# Substitutions in a minibinder against an Asgard SCP2 domain

The target is an SCP2 sterol-binding domain-containing protein from the Asgard group. The sequence used here may be a single domain of that protein.

Target sequence: MGTKEQVISALQKWAKKIEDPEVSDRFEDWSKTVQFTMKDLTAHFKFIIENQKARIEEGLDEAPSMSVITTSDIIIGITEGAIDPMEAFMNGDLEAKGNLPDLTKLEVLMDVDDED

Starting binder, 78 residues: SLPSRLFLYLLSMEDPDVQEAARDFMKIYKGATRDNIPELEDAGEELLRAMESSPEEAEKADDFQEIYEEILEEIRAQ

The site on the target spans two helical stretches and a strand between them. One stretch presents Pro85, Met86, Phe89 and Met90, and the other presents Leu100, Leu103, Thr104, Leu106, Glu107 and Met110. The strand adds Glu95, Ala96 and Lys97 to this largely nonpolar surface.

The starting binder meets the site mainly through its first two helices. Each variant is compared with the working design, meaning the best design up to that point. All structures and outcomes described here come from model predictions, and none has been measured in an experiment.

## Variant 1: Glu69 to Arg

Changing binder Glu69 to Arg leaves predicted binding about the same. The position lies on helix 4, where neither side chain makes steady contact with the target, which probably explains why reversing the charge matters so little. The starting binder remains the working design.

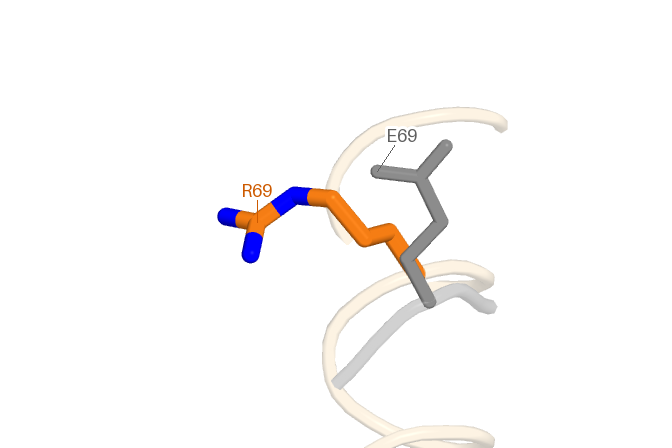
Binder Glu69 (gray) to Arg (orange), with no target residue, blue in other close-ups, near enough to draw. In every panel, a dashed line is a polar contact in that particular model; the text counts only contacts that most of the models share.

## Variant 2: Leu8 to Phe

Leu8 to Phe, on binder helix 1, is favored by the calculation. Leucine rests against target Leu103, Thr104 and Glu107, and phenylalanine keeps these neighbors while also reaching Leu106 and Met110. The larger ring appears to cover more of this helix's nonpolar surface.

Elsewhere, binder Glu14 gains a hydrogen bond to the backbone of target Gly98, and binder Met26 loses contact with target Met86. Phe8 is carried forward.

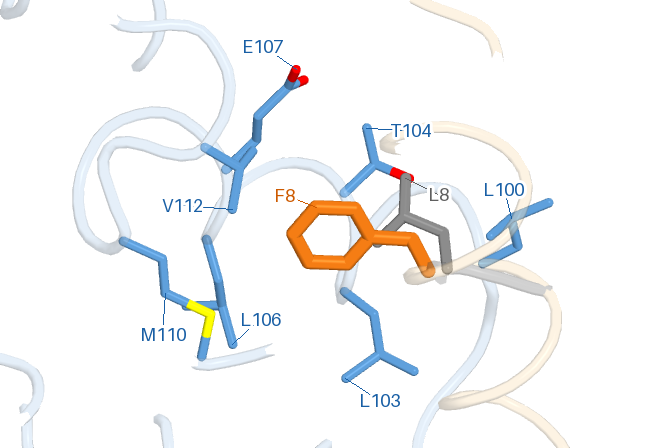
Binder Leu8 to Phe beside target Leu103, Thr104, Leu106, Glu107 and Met110.

## Variant 3: Phe7 to Leu

Predicted binding is weaker with Phe7 to Leu on binder helix 1. Both side chains touch target Pro85, Met86 and Phe89, but leucine may fill the space less completely. Binder Phe8 also loses target Thr104, and new contacts from binder Pro3 and Ser4 apparently do not compensate. Phe7 stays.

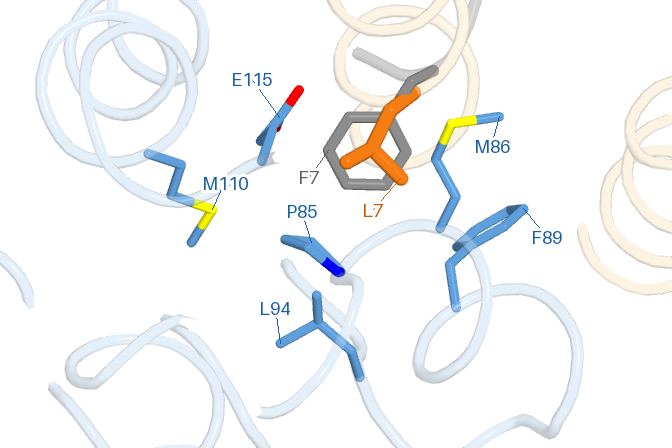
Binder Phe7 to Leu near target Pro85, Met86 and Phe89.

## Variant 4: Leu10 to Ala

The calculation is essentially indifferent to Leu10 to Ala on binder helix 1. Alanine still touches target Phe89, as leucine does. Other contacts rearrange: binder Arg23 gains a hydrogen bond to the backbone of target Phe89, for example, while binder Glu14 loses target Lys97 and Gly98. Gains and losses may cancel, and the working design keeps Leu10.

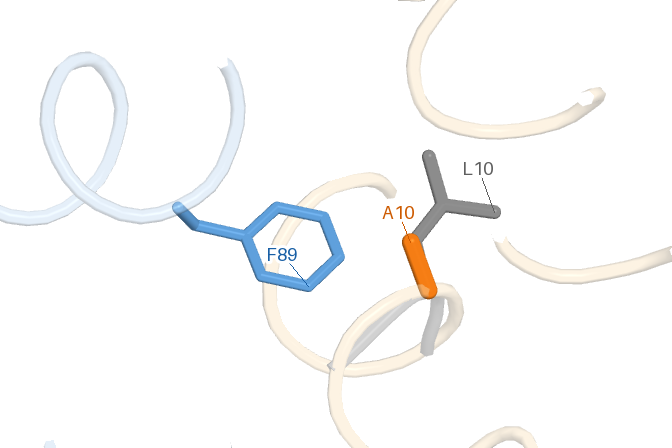
Binder Leu10 to Ala next to target Phe89.

## Variant 5: Arg23 to Tyr

Arg23 to Tyr, on binder helix 2, is inferior by the score. Tyrosine retains arginine's contacts with target Phe89 and Met90 and adds Gly92, but binder Glu14 loses its hydrogen bond to target Gly98. The rigid ring may shift how the binder sits, although Variant 4 loses the same bond at no net cost. Arg23 is retained.

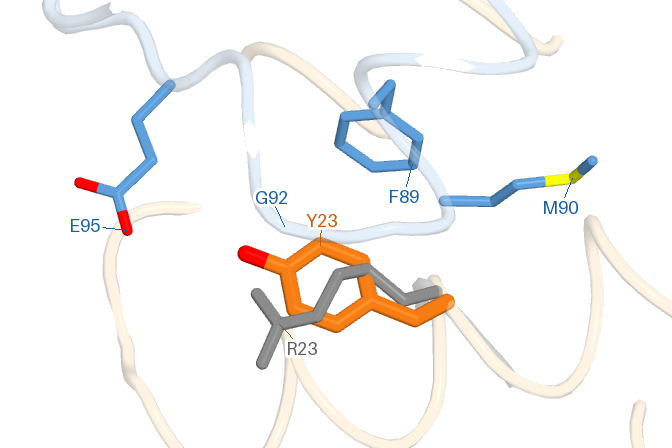
Binder Arg23 to Tyr with target Phe89, Met90, Gly92 and Glu95.

## Variant 6: Phe8 to Arg

Changing binder Phe8 to Arg is strongly disfavored by the calculation. Phenylalanine lies against target Leu103, Thr104, Leu106, Glu107 and Met110, whereas the arginine variant cannot be placed reliably on the target. Burying a charge among nonpolar side chains is a plausible cause, even with target Glu107 nearby. The substitution is dropped.

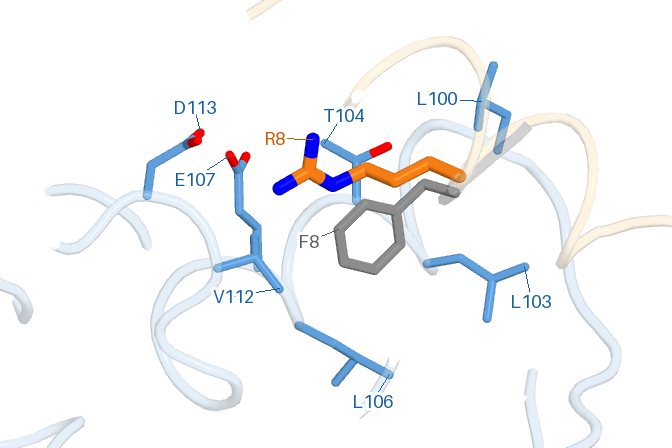
Binder Phe8 to Arg, overlaid on the earlier design's pose, near target Leu103, Thr104, Leu106 and Glu107.

## Variant 7: Ser4 to Thr

Ser4 to Thr, early in binder helix 1, is computed to be roughly neutral. Serine forms a hydrogen bond with target Glu107, while threonine instead nestles against Glu107, Val112 and Asp114. Trading a polar bond for more surface contact seems to come out even, so Ser4 remains.

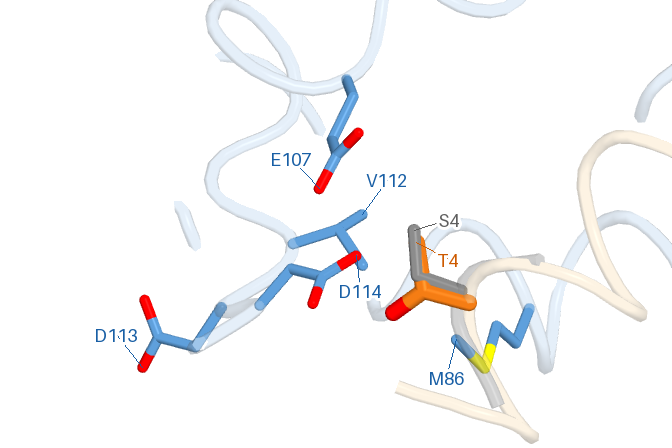
Binder Ser4 to Thr beside target Glu107, Val112 and Asp114.

## Variant 8: Lys30 to His

With Lys30 to His on binder helix 2, predicted binding hardly moves. Lysine forms salt bridges with target Asp84 and Glu87 and touches Met90. Histidine contacts Glu87 and Met90 without those bridges, and binder Pro3 picks up target Met86. The charge pairs may contribute little, as is common near solvent. Lys30 is kept.

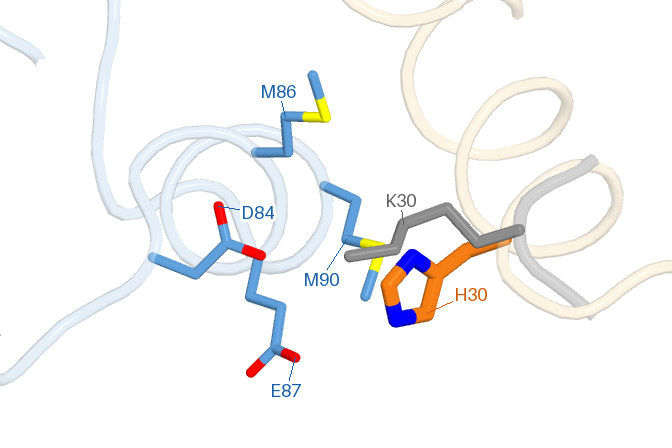
Binder Lys30 to His near target Asp84, Glu87 and Met90.

## Variant 9: Phe8 to Trp

Binder Phe8 to Trp comes out about level with the working design in the calculation. Tryptophan meets the same target residues as phenylalanine: Leu103, Thr104, Leu106, Glu107 and Met110. This patch seems to have room for a larger aromatic ring without rewarding it. The working design is unchanged.

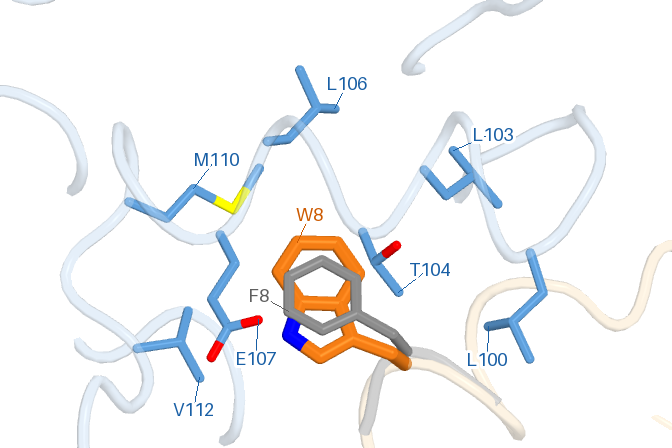
Binder Phe8 to Trp with target Leu103, Leu106, Glu107 and Met110.

## Variant 10: Phe8 to Thr

Changing binder Phe8 to Thr is computed to be unfavorable. Threonine keeps target Leu103 and Thr104 and adds Leu100, but no longer reaches Leu106, Glu107 or Met110. Binder Leu11 also loses target Glu95, while binder Met26 regains target Met86. A short, partly polar side chain probably leaves too much of the patch uncovered, and Phe8 stays.

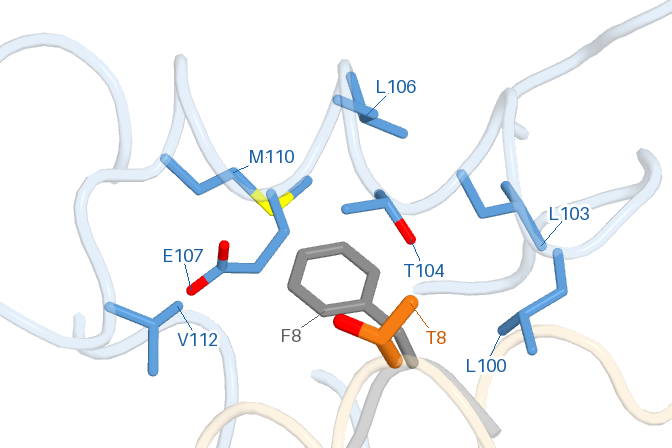
Binder Phe8 to Thr near target Leu100, Leu103, Thr104 and Met110.

## Variant 11: Leu11 to Val

Predicted binding is much weaker after Leu11 to Val on binder helix 1. Valine keeps leucine's contacts with target Phe89, Glu95 and Ala96, and its backbone forms a hydrogen bond with that of Ala96. Binder Phe7 gains target Leu94, while binder Glu14 loses its bond to target Gly98.

These changes do not account for so large a loss. Valine's shorter reach and lower helix propensity are possible causes. Leu11 is retained.

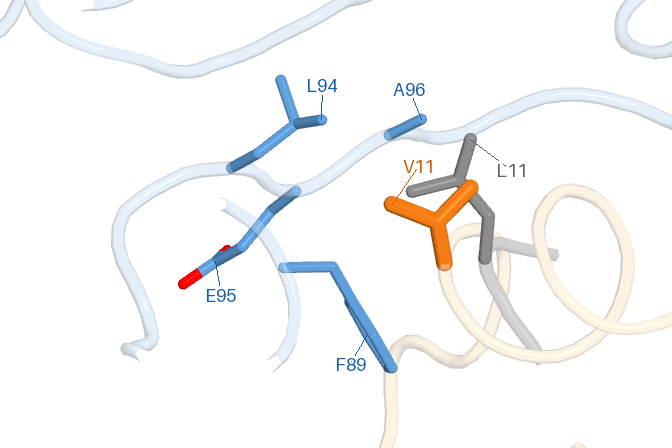
Binder Leu11 to Val beside target Phe89, Leu94, Glu95 and Ala96.

## Variant 12: Met26 to Phe

Met26 to Phe, on binder helix 2, is superior by the score. In the working design, methionine touches target Phe89 and Met90. Phenylalanine holds both and extends to Met86, although binder Arg23 gives up target Met90. Aromatic rings pair well with methionines and with other rings, which may explain the gain. Phe26 joins Phe8 in the working design.

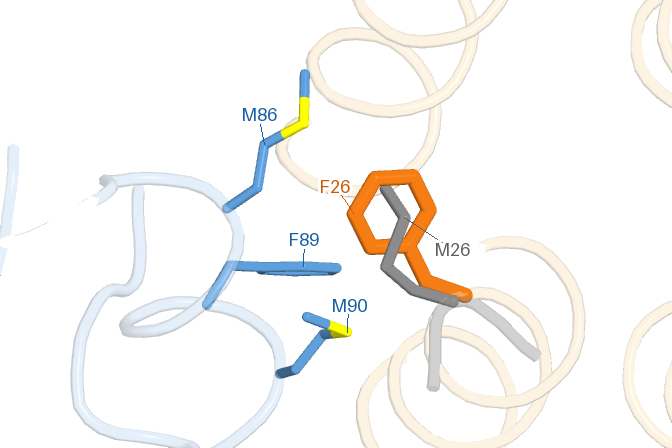
Binder Met26 to Phe with target Met86, Phe89 and Met90.

## Variant 13: Leu11 to Phe

The calculation heavily disfavors binder Leu11 to Phe. The ring keeps target Phe89, Glu95 and Ala96 and adds Leu94 and Met110, while binder Arg23 gains hydrogen bonds to the backbone of target Phe89 and Leu94. The added contacts do not explain the outcome. Together with the valine result, it suggests a space closely matched to leucine, which is kept.

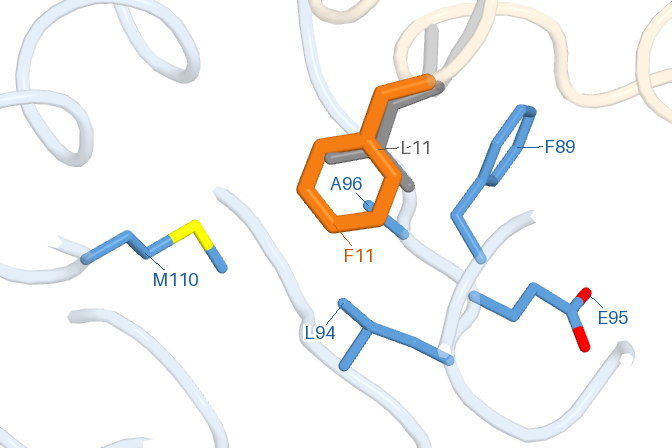
Binder Leu11 to Phe among target Phe89, Leu94, Glu95, Ala96 and Met110.

## Variant 14: Phe26 to Tyr

Binder Phe26 to Tyr is far inferior by the score. Both rings contact target Met86, Phe89 and Met90, so the neighbors alone give no explanation. Tyrosine differs only by a hydroxyl, which may crowd the patch or be shielded from water without a hydrogen-bond partner. Phe26 remains.

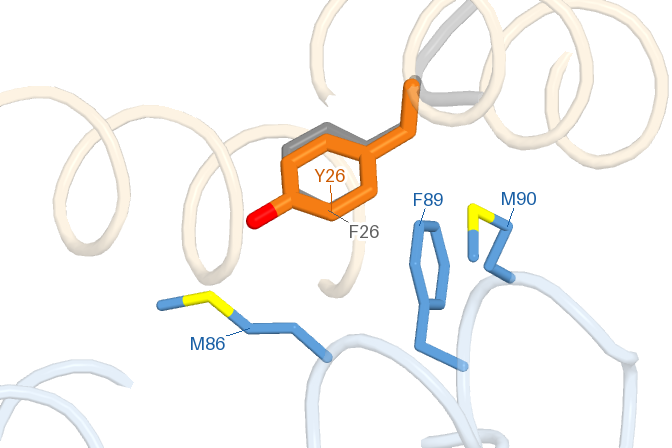
Binder Phe26 to Tyr beside target Met86, Phe89 and Met90.

## Variant 15: Glu14 to Trp

Glu14 to Trp, in the loop after binder helix 1, weakens predicted binding. Tryptophan still leans on target Lys97 but lacks glutamate's hydrogen bond to the backbone of Gly98. Binder Gln19 also loses a hydrogen bond to target Glu95. Added bulk seems a poor replacement for these polar links, and Glu14 stays.

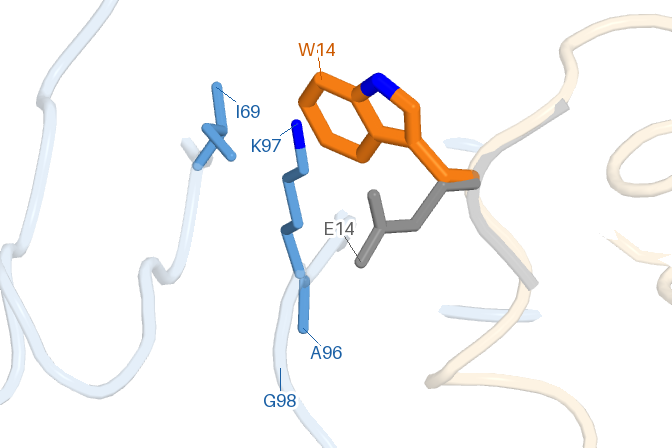
Binder Glu14 to Trp near target Ala96, Lys97 and Gly98.

## Variant 16: Phe8 to Met

Changing binder Phe8 to Met is disfavored by the calculation. Methionine retains target Leu103, Glu107 and Met110 but loses Thr104, Leu106 and Val112, all of which the ring reaches in the current working design. Hydrophobicity alone appears insufficient, perhaps because a slender, flexible chain covers less surface than a ring. Phe8 is kept.

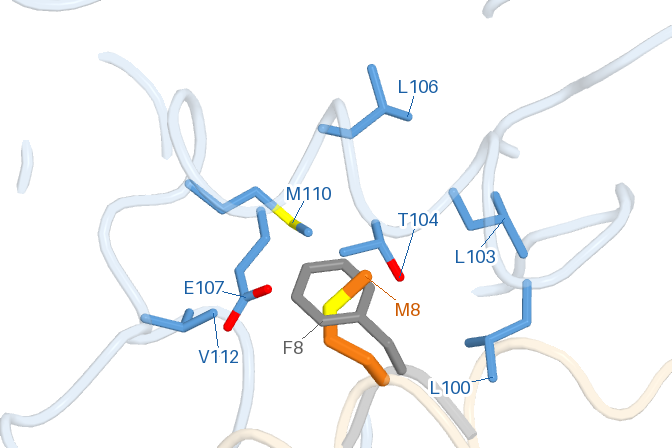
Binder Phe8 to Met with target Leu103, Thr104, Leu106, Glu107, Met110 and Val112.

## Variant 17: Glu14 to Arg

Binder Glu14 to Arg is computed to be unfavorable. Glutamate lies against target Lys97 and bonds to the backbone of Gly98, whereas arginine only grazes Lys97. Its side chain cannot accept a hydrogen bond as a carboxylate does, and its positive charge may be repelled by the lysine. The substitution is not carried forward.

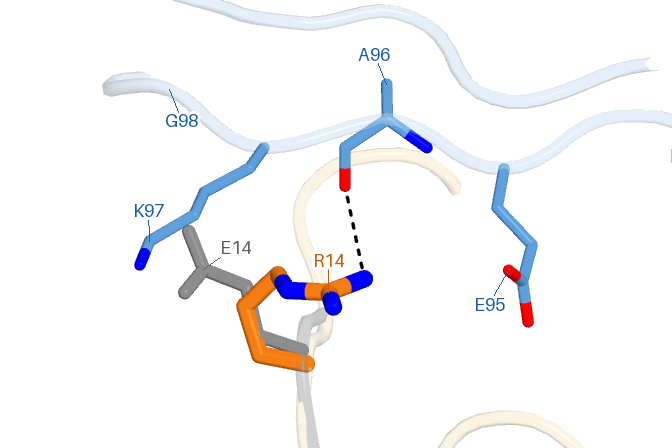
Binder Glu14 to Arg beside target Glu95, Ala96, Lys97 and Gly98.

## Variant 18: Phe26 to Trp

With binder Phe26 to Trp, predicted binding is far weaker. Phenylalanine sits against target Met86, Phe89 and Met90, but the tryptophan variant yields no dependable bound arrangement from which to read contacts. Considered alongside tyrosine, it suggests little room for anything larger than phenylalanine. Phe26 is retained.

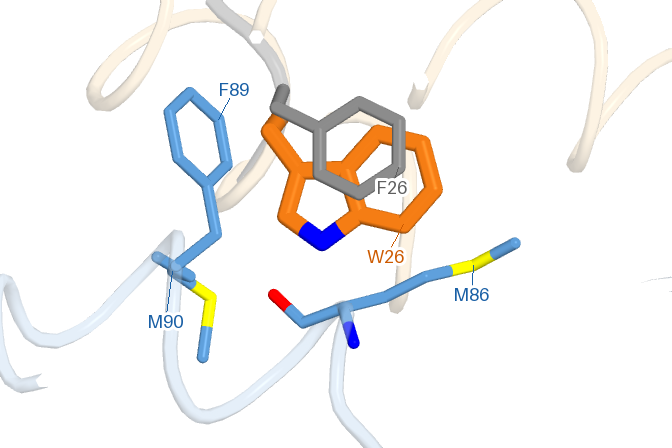
Binder Phe26 to Trp with target Met86, Phe89 and Met90.

## The final design

The best design overall is Variant 12, which carries Leu8 to Phe and Met26 to Phe. Its predicted binding is much stronger than that of the starting binder, and its interface is modelled with confidence.

Final sequence: SLPSRLFFYLLSMEDPDVQEAARDFFKIYKGATRDNIPELEDAGEELLRAMESSPEEAEKADDFQEIYEEILEEIRAQ

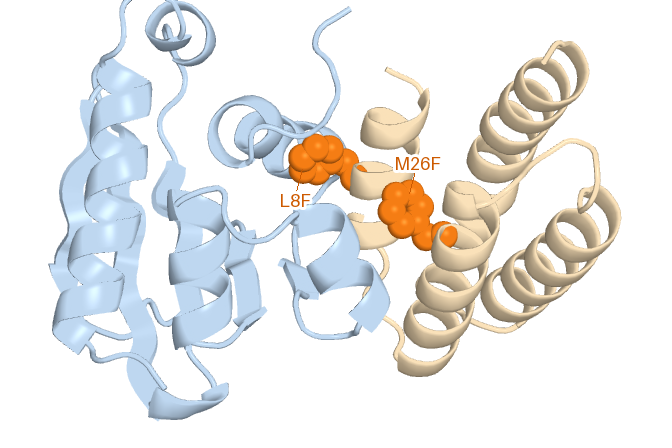
The whole final complex, with the target pale blue, the binder pale orange and side chains that differ from the start as orange spheres.

## What this target wants from a binder

The predictions favor aromatic side chains against both helical patches of the target. Binder position 8 does best with phenylalanine or tryptophan spread across target Leu103, Leu106 and Met110. Leucine, methionine and threonine are inferior there, and arginine is strongly disfavored. Around target Met86 and Phe89, phenylalanine is preferred to leucine at binder position 7 and to methionine at position 26. Tyrosine and tryptophan at position 26 both carry a large computed penalty.

Along the target strand, the calculation prefers leucine at binder position 11, far above either the smaller valine or the larger phenylalanine. At binder position 14 it prefers glutamate, which can sit beside target Lys97 and bond to the backbone of Gly98, over tryptophan or arginine. Binder position 23 fares better with arginine than with tyrosine.

Binder positions 4, 10 and 30, and the distant position 69, each tolerate the one substitution tried. The predictions thus point to a closely fitted nonpolar core at binder positions 7, 8, 11 and 26, with glutamate at its edge. They argue against placing polar groups in that core or adding bulk merely to touch more target residues.